A glutamate sits on a strand of the target, a sugar ABC transporter ATPase from Burkholderiaceae, with tyrosine, leucine and arginine side chains nearby. The binder, a 126-residue nanobody, starts with CDR1 against this patch and CDR2 and CDR3 against neighbouring loops.

Target sequence: MKAFSLATAVIALSITLTGCGSAQQSGTSARASDAPMVFSSARSPRSIANCLSSRLTGVDRRMGAGYTELGLGRSANGYAWLVTLKPSAVGSNVTVEKVIDNDSVSEPELRFAIARCTT

Starting nanobody: EVQLVESGGGLVQAGGSLRLFCAASGFLVSFRNMAWLRQAPGKRREWVADIKFDGSTNYADSVKDRFTISRDNAKNTVSLQMNSLKPEDTAIYFCARLLRISPGGPPSSGPASYYWGQGTQVTVSS

Folding the sequences together gives this model.
Amino acid sequence: MKAFSLATAVIALSITLTGCGSAQQSGTSARASDAPMVFSSARSPRSIANCLSSRLTGVDRRMGAGYTELGLGRSANGYAWLVTLKPSAVGSNVTVEKVIDNDSVSEPELRFAIARCTT
Amino acid sequence: EVQLVESGGGLVQAGGSLRLFCAASGFLVSFRNMAWLRQAPGKRREWVADIKFDGSTNYADSVKDRFTISRDNAKNTVSLQMNSLKPEDTAIYFCARLLRISPGGPPSSGPASYYWGQGTQVTVSS
Repeated sequence: MKAFSLATAVIALSITLTGCGSAQQSGTSARASDAPMVFSSARSPRSIANCLSSRLTGVDRRMGAGYTELGLGRSANGYAWLVTLKPSAVGSNVTVEKVIDNDSVSEPELRFAIARCTT
Repeated sequence: EVQLVESGGGLVQAGGSLRLFCAASGFLVSFRNMAWLRQAPGKRREWVADIKFDGSTNYADSVKDRFTISRDNAKNTVSLQMNSLKPEDTAIYFCARLLRISPGGPPSSGPASYYWGQGTQVTVSS
């Protein structure tokens, strides 16, 4: 079961957890503040990744099957932010996930960099 | 489109071994802290083992030295080798990824801190 898909598409349906799932919280469902940020861009994933890496410090980049992920705000417990860049018909879809609260990269700083790198 | 699909469960005699597999799609396991959780009948879901983004591993005391978590970044999979199985290891095993660590608090031990798949049943007969 995909907790994220349930949280976004069928808000209440996360309670359907028929057959499995968490009691309640289901990791994600829950709050709009936990939903990933999503952006669309005419720029290619490579162009966006290069731009973000040049504007932000400490960006780790890895390639997946048909997408690129960027890790930001590395600490002992992981990355504060993870950015996923997928090719789309118009260029790229960009998804931003916050993993560790209270990170060194603020959301406004990240949003500004993304705005610069997606236009 | 994020998915975690567990496999490798089954019935095994006490003292035997099984290897569980978790195929992840839509995200890179190498950028996440990944875990195995389990839920025995009538019990709460509990943490079993994790592998951090940097490759370091941790185990619950009840499985230490018997279970080994590992990761294959090229295949984007996480595995759990389970040796010396005991009837009390009988449970549904879930592959999970850490969703968030809140500031000022420990990682949540509840389901809300993880995204997990549908699970695979492991049954250890005496």

All structures and binding outcomes here are computed, not measured. Numbering runs sequentially along each chain and follows no antibody scheme. Each step is compared with the parent sequence, meaning the best design so far.

Step 1. Is P103A/G105A, in CDR3, a good idea or a bad idea for binding?

Prediction: Neither, really. Binding holds steady. Binder P103 rests against target D101, whereas A103 only grazes it, and A105 brushes target N77 where glycine had no lasting contact. The pose shifts, and binder E1 loses its salt bridge to target K86. The parent sequence stays.

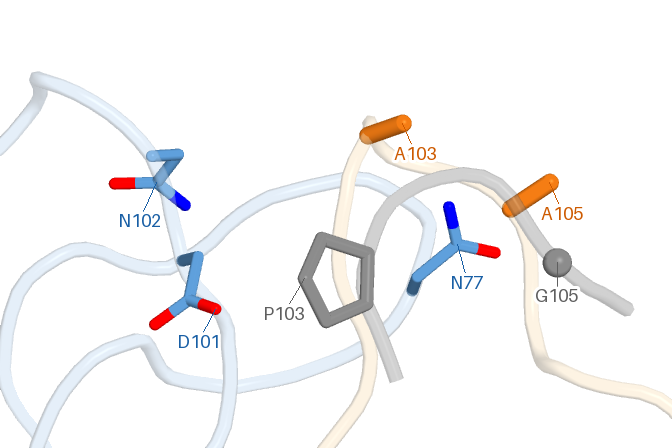
P103A/G105A near target N77, D101 and N102, with old side chains gray, new ones orange and target residues blue. The close-ups each come from a single predicted structure, whose polar contacts are dashed; the text goes by what most predictions agree on, which may be fewer bonds.

Step 2. Does F31L/P103A bind at least as well as the parent sequence?

Prediction: Yes, it matches it. In CDR1, the smaller L31 keeps target R62, E69, Y79 and L82 but gives up D60, R61 and L70. Binder A103 now forms a backbone hydrogen bond with target D101 and lies against N102. Gains and losses may cancel, and neither change is kept.

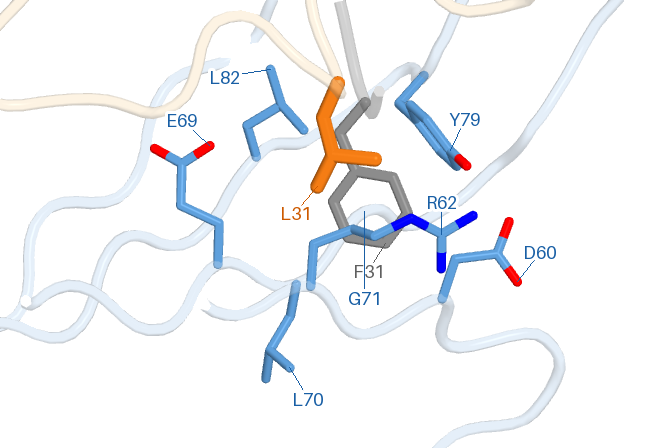
F31L among target D60, R62, E69, L70, G71, Y79 and L82.

Step 3. Is R100Y, in CDR3, harmful or helpful to the complex?

Prediction: Neither; it is roughly neutral. Binder R100 forms salt bridges with target D34 and D101, while tyrosine finds no stable partner in a shifted pose. Those bridges may be worth little overall, as is common when charges pair in water. R100 stays.

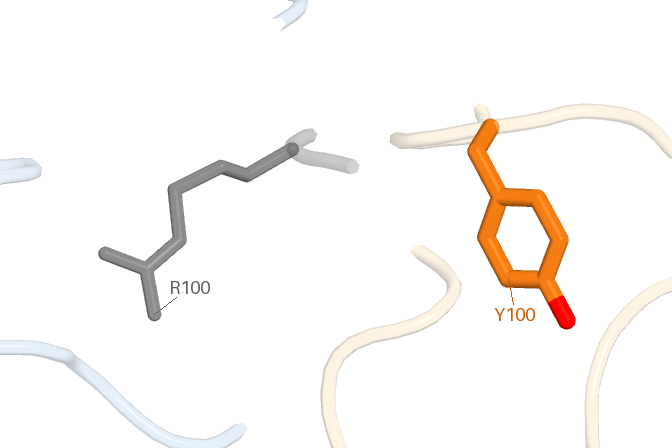
R100Y, with the old binder laid onto the new pose and no target residue near enough to draw.

Step 4. Is the effect of F31L/S102P/G105A on affinity enhancing, neutral or detrimental?

Prediction: Enhancing. Binder L31 again holds target R62, E69, Y79 and L82. In CDR3, P102 only skims target R31 and D101, and A105 makes no lasting contact. The pose shifts, and binder G26 takes over from F27 in hydrogen bonding to target Y67. Proline may stiffen the loop usefully, but its effect is not isolated. All three changes enter the parent sequence.

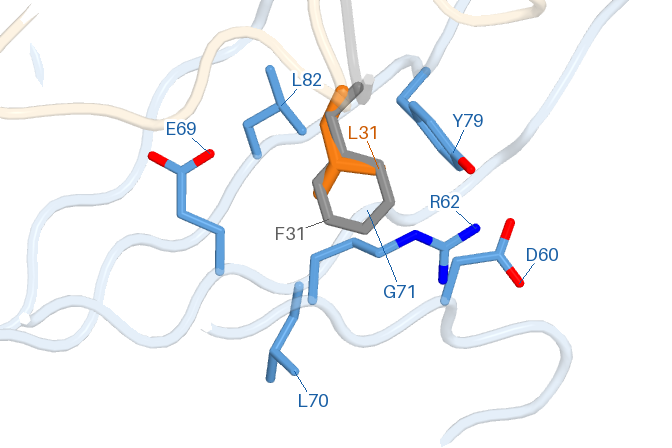
F31L beside target D60, R62, E69, L70, G71, Y79 and L82.

Step 5. Gain, loss or no change from L28R, in CDR1?

Prediction: A large loss. Binder L28 nestles against target R62, M63, G64, Y67 and E69. With arginine, no reliable bound arrangement emerges, so there are no new contacts to read. A long, charged side chain plausibly fits this spot poorly, especially beside target R62. L28 stays.

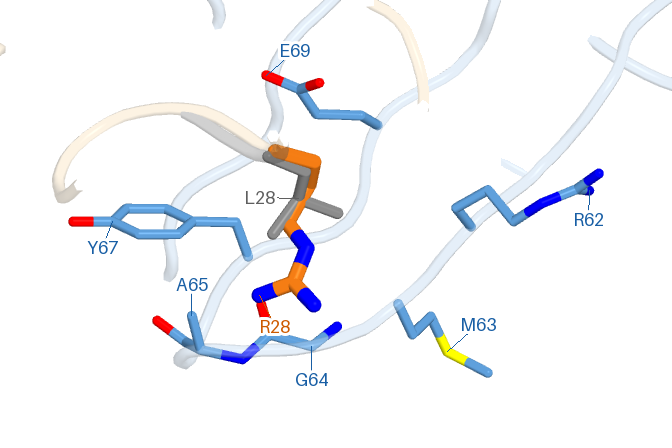
L28R laid onto the parent's pose, by target R62, M63, G64, A65, Y67 and E69.

Step 6. True or false: L28K/I101V/P106A would outperform the parent sequence?

Prediction: False, it would fall far behind, and its position on the target is uncertain. In the parent's CDR3, I101 only brushes target V99 and D101, and P106 has no regular partner. Another positive charge at binder position 28 is the natural suspect, although the CDR3 changes may contribute. None is kept.

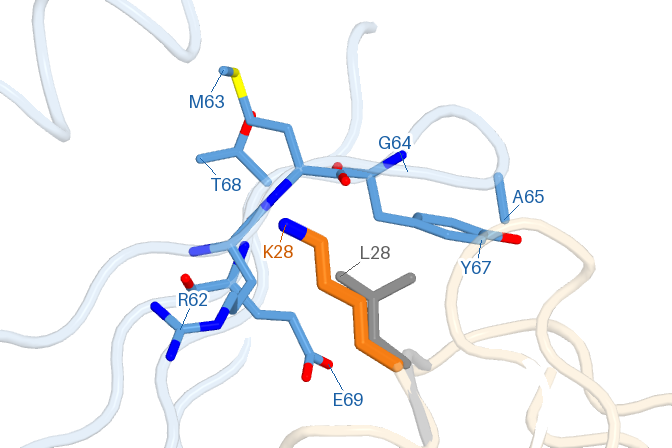
L28K laid onto the parent's pose, by target R62, M63, G64, A65, Y67, T68 and E69.

Step 7. G26R/F53N: good idea or bad idea for binding?

Prediction: Bad idea; binding drops sharply, leaving no trustworthy pose. In the parent, G26 of CDR1 bonds through its backbone to target Y67, and F53 of CDR2 covers target R74, A76, N77, G78 and Y79. Asparagine lacks that broad ring, and arginine lacks glycine's backbone freedom. Either could be responsible, and both are dropped.

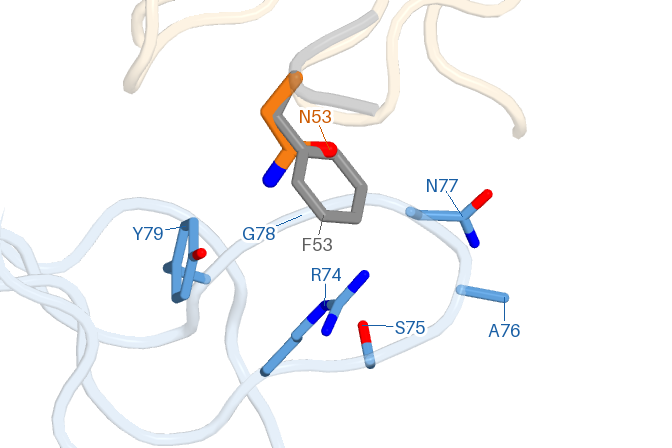
F53N laid onto the parent's pose, against target R74, S75, A76, N77, G78 and Y79.

Step 8. The bar is binding as good as the parent sequence's. Does L28E/L31M/Y114I clear it?

Prediction: No, it falls far short and cannot be placed reliably. The changes put a charge at binder position 28, replace the leucine facing target Y79 and L82, and alter CDR3's Y114, whose backbone pairs with target S29. Position 28 may dislike either charge, but this step cannot separate the causes. The parent sequence stands.

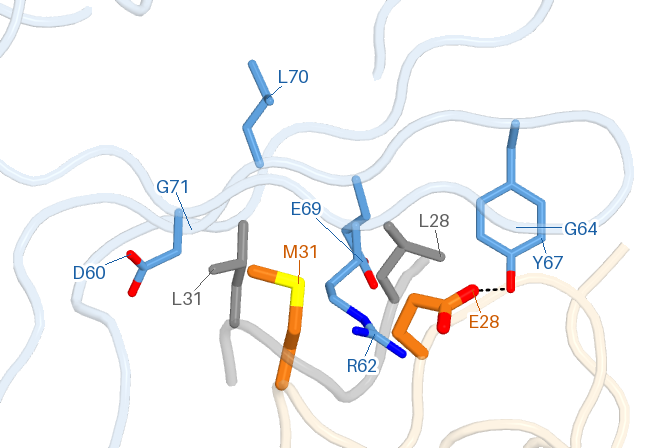
L31M and L28E with target D60, R62, G64, Y67, E69, L70 and G71.

Step 9. Does N33Y, in CDR1, help or harm the complex?

Prediction: It harms it. Binder N33 hydrogen bonds to the backbone of target N77, which tyrosine merely grazes. The pose moves, and binder F53 loses touch with target A76. The short amide seems to suit this backbone better than a bulky ring, and N33 stays.

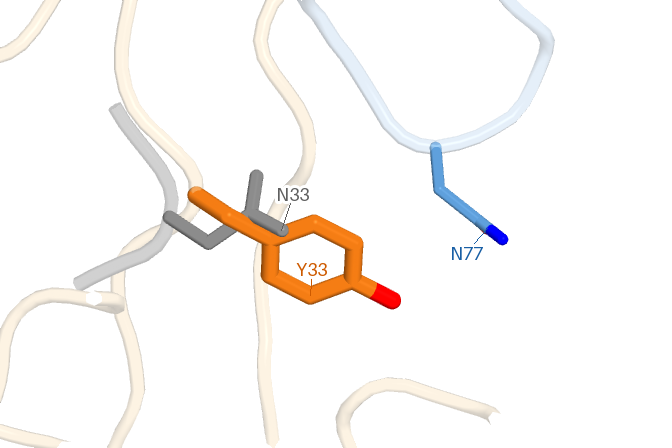
N33Y next to target N77.

Step 10. How would you classify I101L, in CDR3: enhancing, neutral or detrimental?

Prediction: Enhancing. Where the parent's I101 hardly reaches target V99 and D101, L101 forms backbone hydrogen bonds with both and settles against target N77 and I100. Leucine branches farther from the backbone, which may ease the fit. Isoleucine makes these same contacts in the starting design, so the benefit probably depends on the surrounding loop. I101L is carried forward.

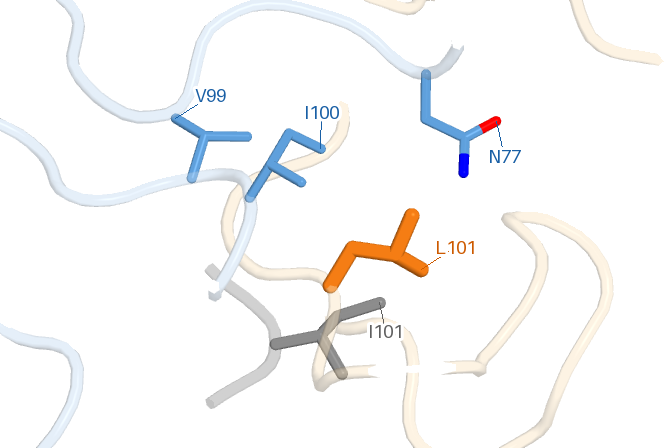
I101L with target N77, V99 and I100.

Step 11. Does S113W, in CDR3, bring a gain, a loss or no change?

Prediction: No change. Serine lies against target A30, and tryptophan against target R31. Binder L99 picks up target T28 and A32, but binder Y114 loses its backbone pairing with target S29. The extra bulk appears to trade one contact for another, and it is not kept.

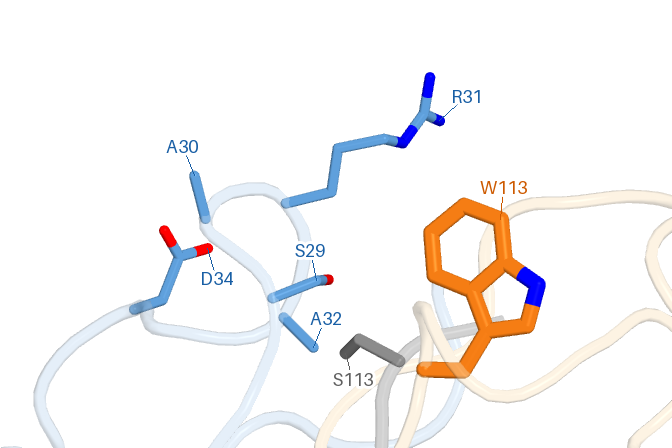
S113W near target S29, A30, R31, A32 and D34.

Step 12. True or false: P103A/P111S, in CDR3, would bind better than the parent sequence?

Prediction: True. Unlike proline, alanine has a backbone NH to donate, and binder A103 turns simple contact with target D101 into backbone pairing while also meeting N102. Binder A105 gains a backbone hydrogen bond to target N77; position 111 has no lasting contact before or after. A103 makes the same contacts in the step 2 tie, so the altered loop or P111S may matter too. Both changes are kept.

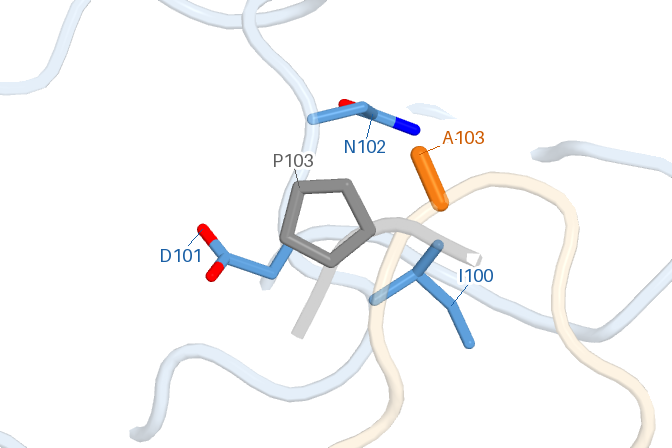
P103A beside target I100, D101 and N102.

Step 13. Is L28P/G110P a good or a bad idea?

Prediction: Neither; binding stays level. Binder P28 keeps target Y67 and E69, leaves the stretch from R62 to A65 and reaches T84. New backbone hydrogen bonds, from binder F27 to target Y67 and binder S30 to target R62, may compensate. Position 110 in CDR3 remains unengaged. The parent sequence is unchanged.

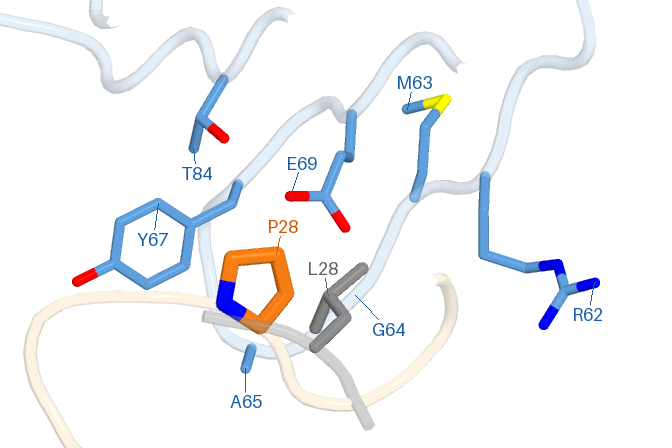
L28P with target R62, M63, G64, A65, Y67, E69 and T84.

Step 14. Does L31F/L101I/P106S at least match the parent sequence?

Prediction: No, it falls far short. Binder F31 adds target D60 and R61, I101 keeps its backbone bonds but leaves target N77, and S106 loses proline's light touch on N77. Binder R32 also loses a hydrogen bond to target T84. These modest differences do not readily explain so large a drop, though two changes undo leucines from earlier gains. None is kept.

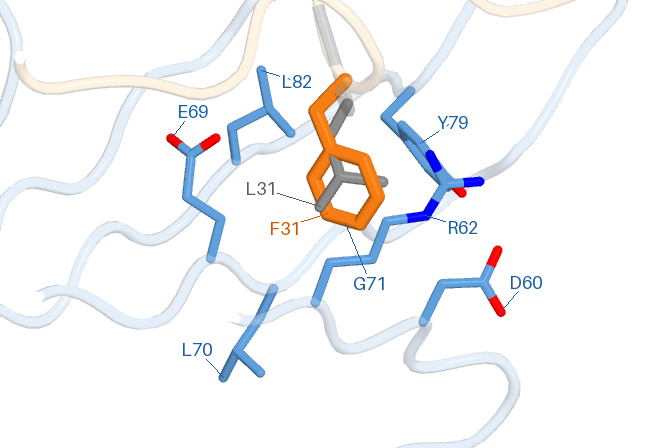
L31F among target D60, R62, E69, L70, G71, Y79 and L82.

Step 15. Is L28P/V29I/R32K, all in CDR1, harmful or helpful?

Prediction: Helpful. Binder P28 again meets target Y67, E69 and T84, and position 29 stays unengaged. K32 keeps arginine's salt bridge to target E69 and contact with L82, but not its links to E97 and T84. Binder S30 and the L31 backbone gain hydrogen bonds to target E69, and the F27 backbone to target Y67. The loop may sit better around the glutamate, though no single change can take the credit. All three go forward.

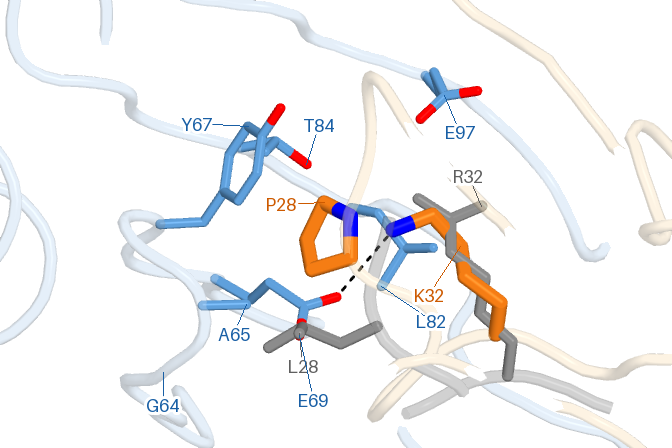
L28P and R32K with target G64, A65, Y67, E69, L82, T84 and E97.

Step 16. Enhancing, neutral or detrimental: which describes S56T/P107L/S111A?

Prediction: Neutral. Binder positions 56 in CDR2 and 111 in CDR3 have no stable target partner either way. L107 loses proline's faint contact with target N77, while binder K52 regains a hydrogen bond to it. These changes probably lie too far out to matter, and the parent sequence stays.

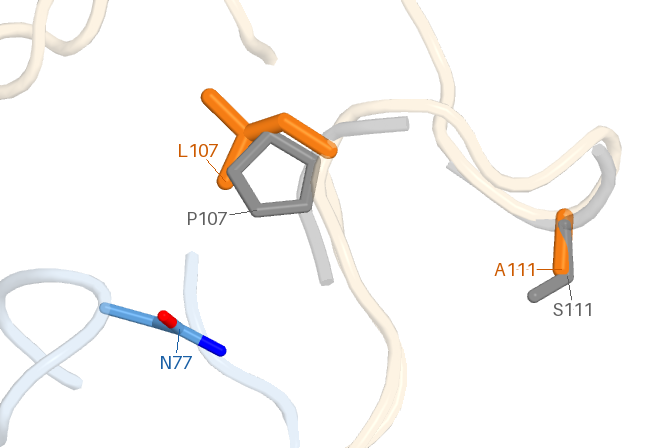
P107L and S111A with target N77.

The best design is the one from step 15, predicted to bind far better than the start, with a confidently modelled interface. It carries L28P/V29I/F31L/R32K/I101L/S102P/P103A/G105A/P111S.

Final nanobody: EVQLVESGGGLVQAGGSLRLFCAASGFPISLKNMAWLRQAPGKRREWVADIKFDGSTNYADSVKDRFTISRDNAKNTVSLQMNSLKPEDTAIYFCARLLRLPAGAPPSSGSASYYWGQGTQVTVSS

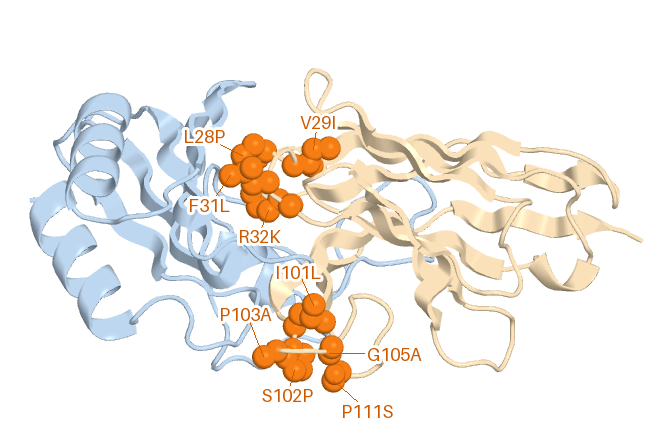
The whole final complex, with the target pale blue, the binder pale orange and side chains that differ from the start as orange spheres.

The predictions favor a CDR1 fitted around target E69. On the binder, that means leucine or proline at 28, leucine at 31 against target Y79 and L82, and a positive side chain at 32, lysine in the best design. At the loop around target N77, they favor keeping the small amide of binder N33 and probably the ring of F53, which is never changed alone.

In CDR3, they favor backbone pairing with target V99 and D101, supplied by leucine at binder 101 and alanine at 103. Binder Y114 and framework W116 add backbone bonds to target S29 and G27, although their worth is not tested separately. The salt bridges of binder R100 appear dispensable in the starting design, and bulk at 113 brings no predicted gain.

The changes to avoid, by these predictions, are arginine and probably any charge at binder 28, a large ring at 33, and the combinations G26R/F53N and L31F/L101I/P106S. In the modelled complexes, loop fit and backbone hydrogen bonds seem to count for more than larger side chains.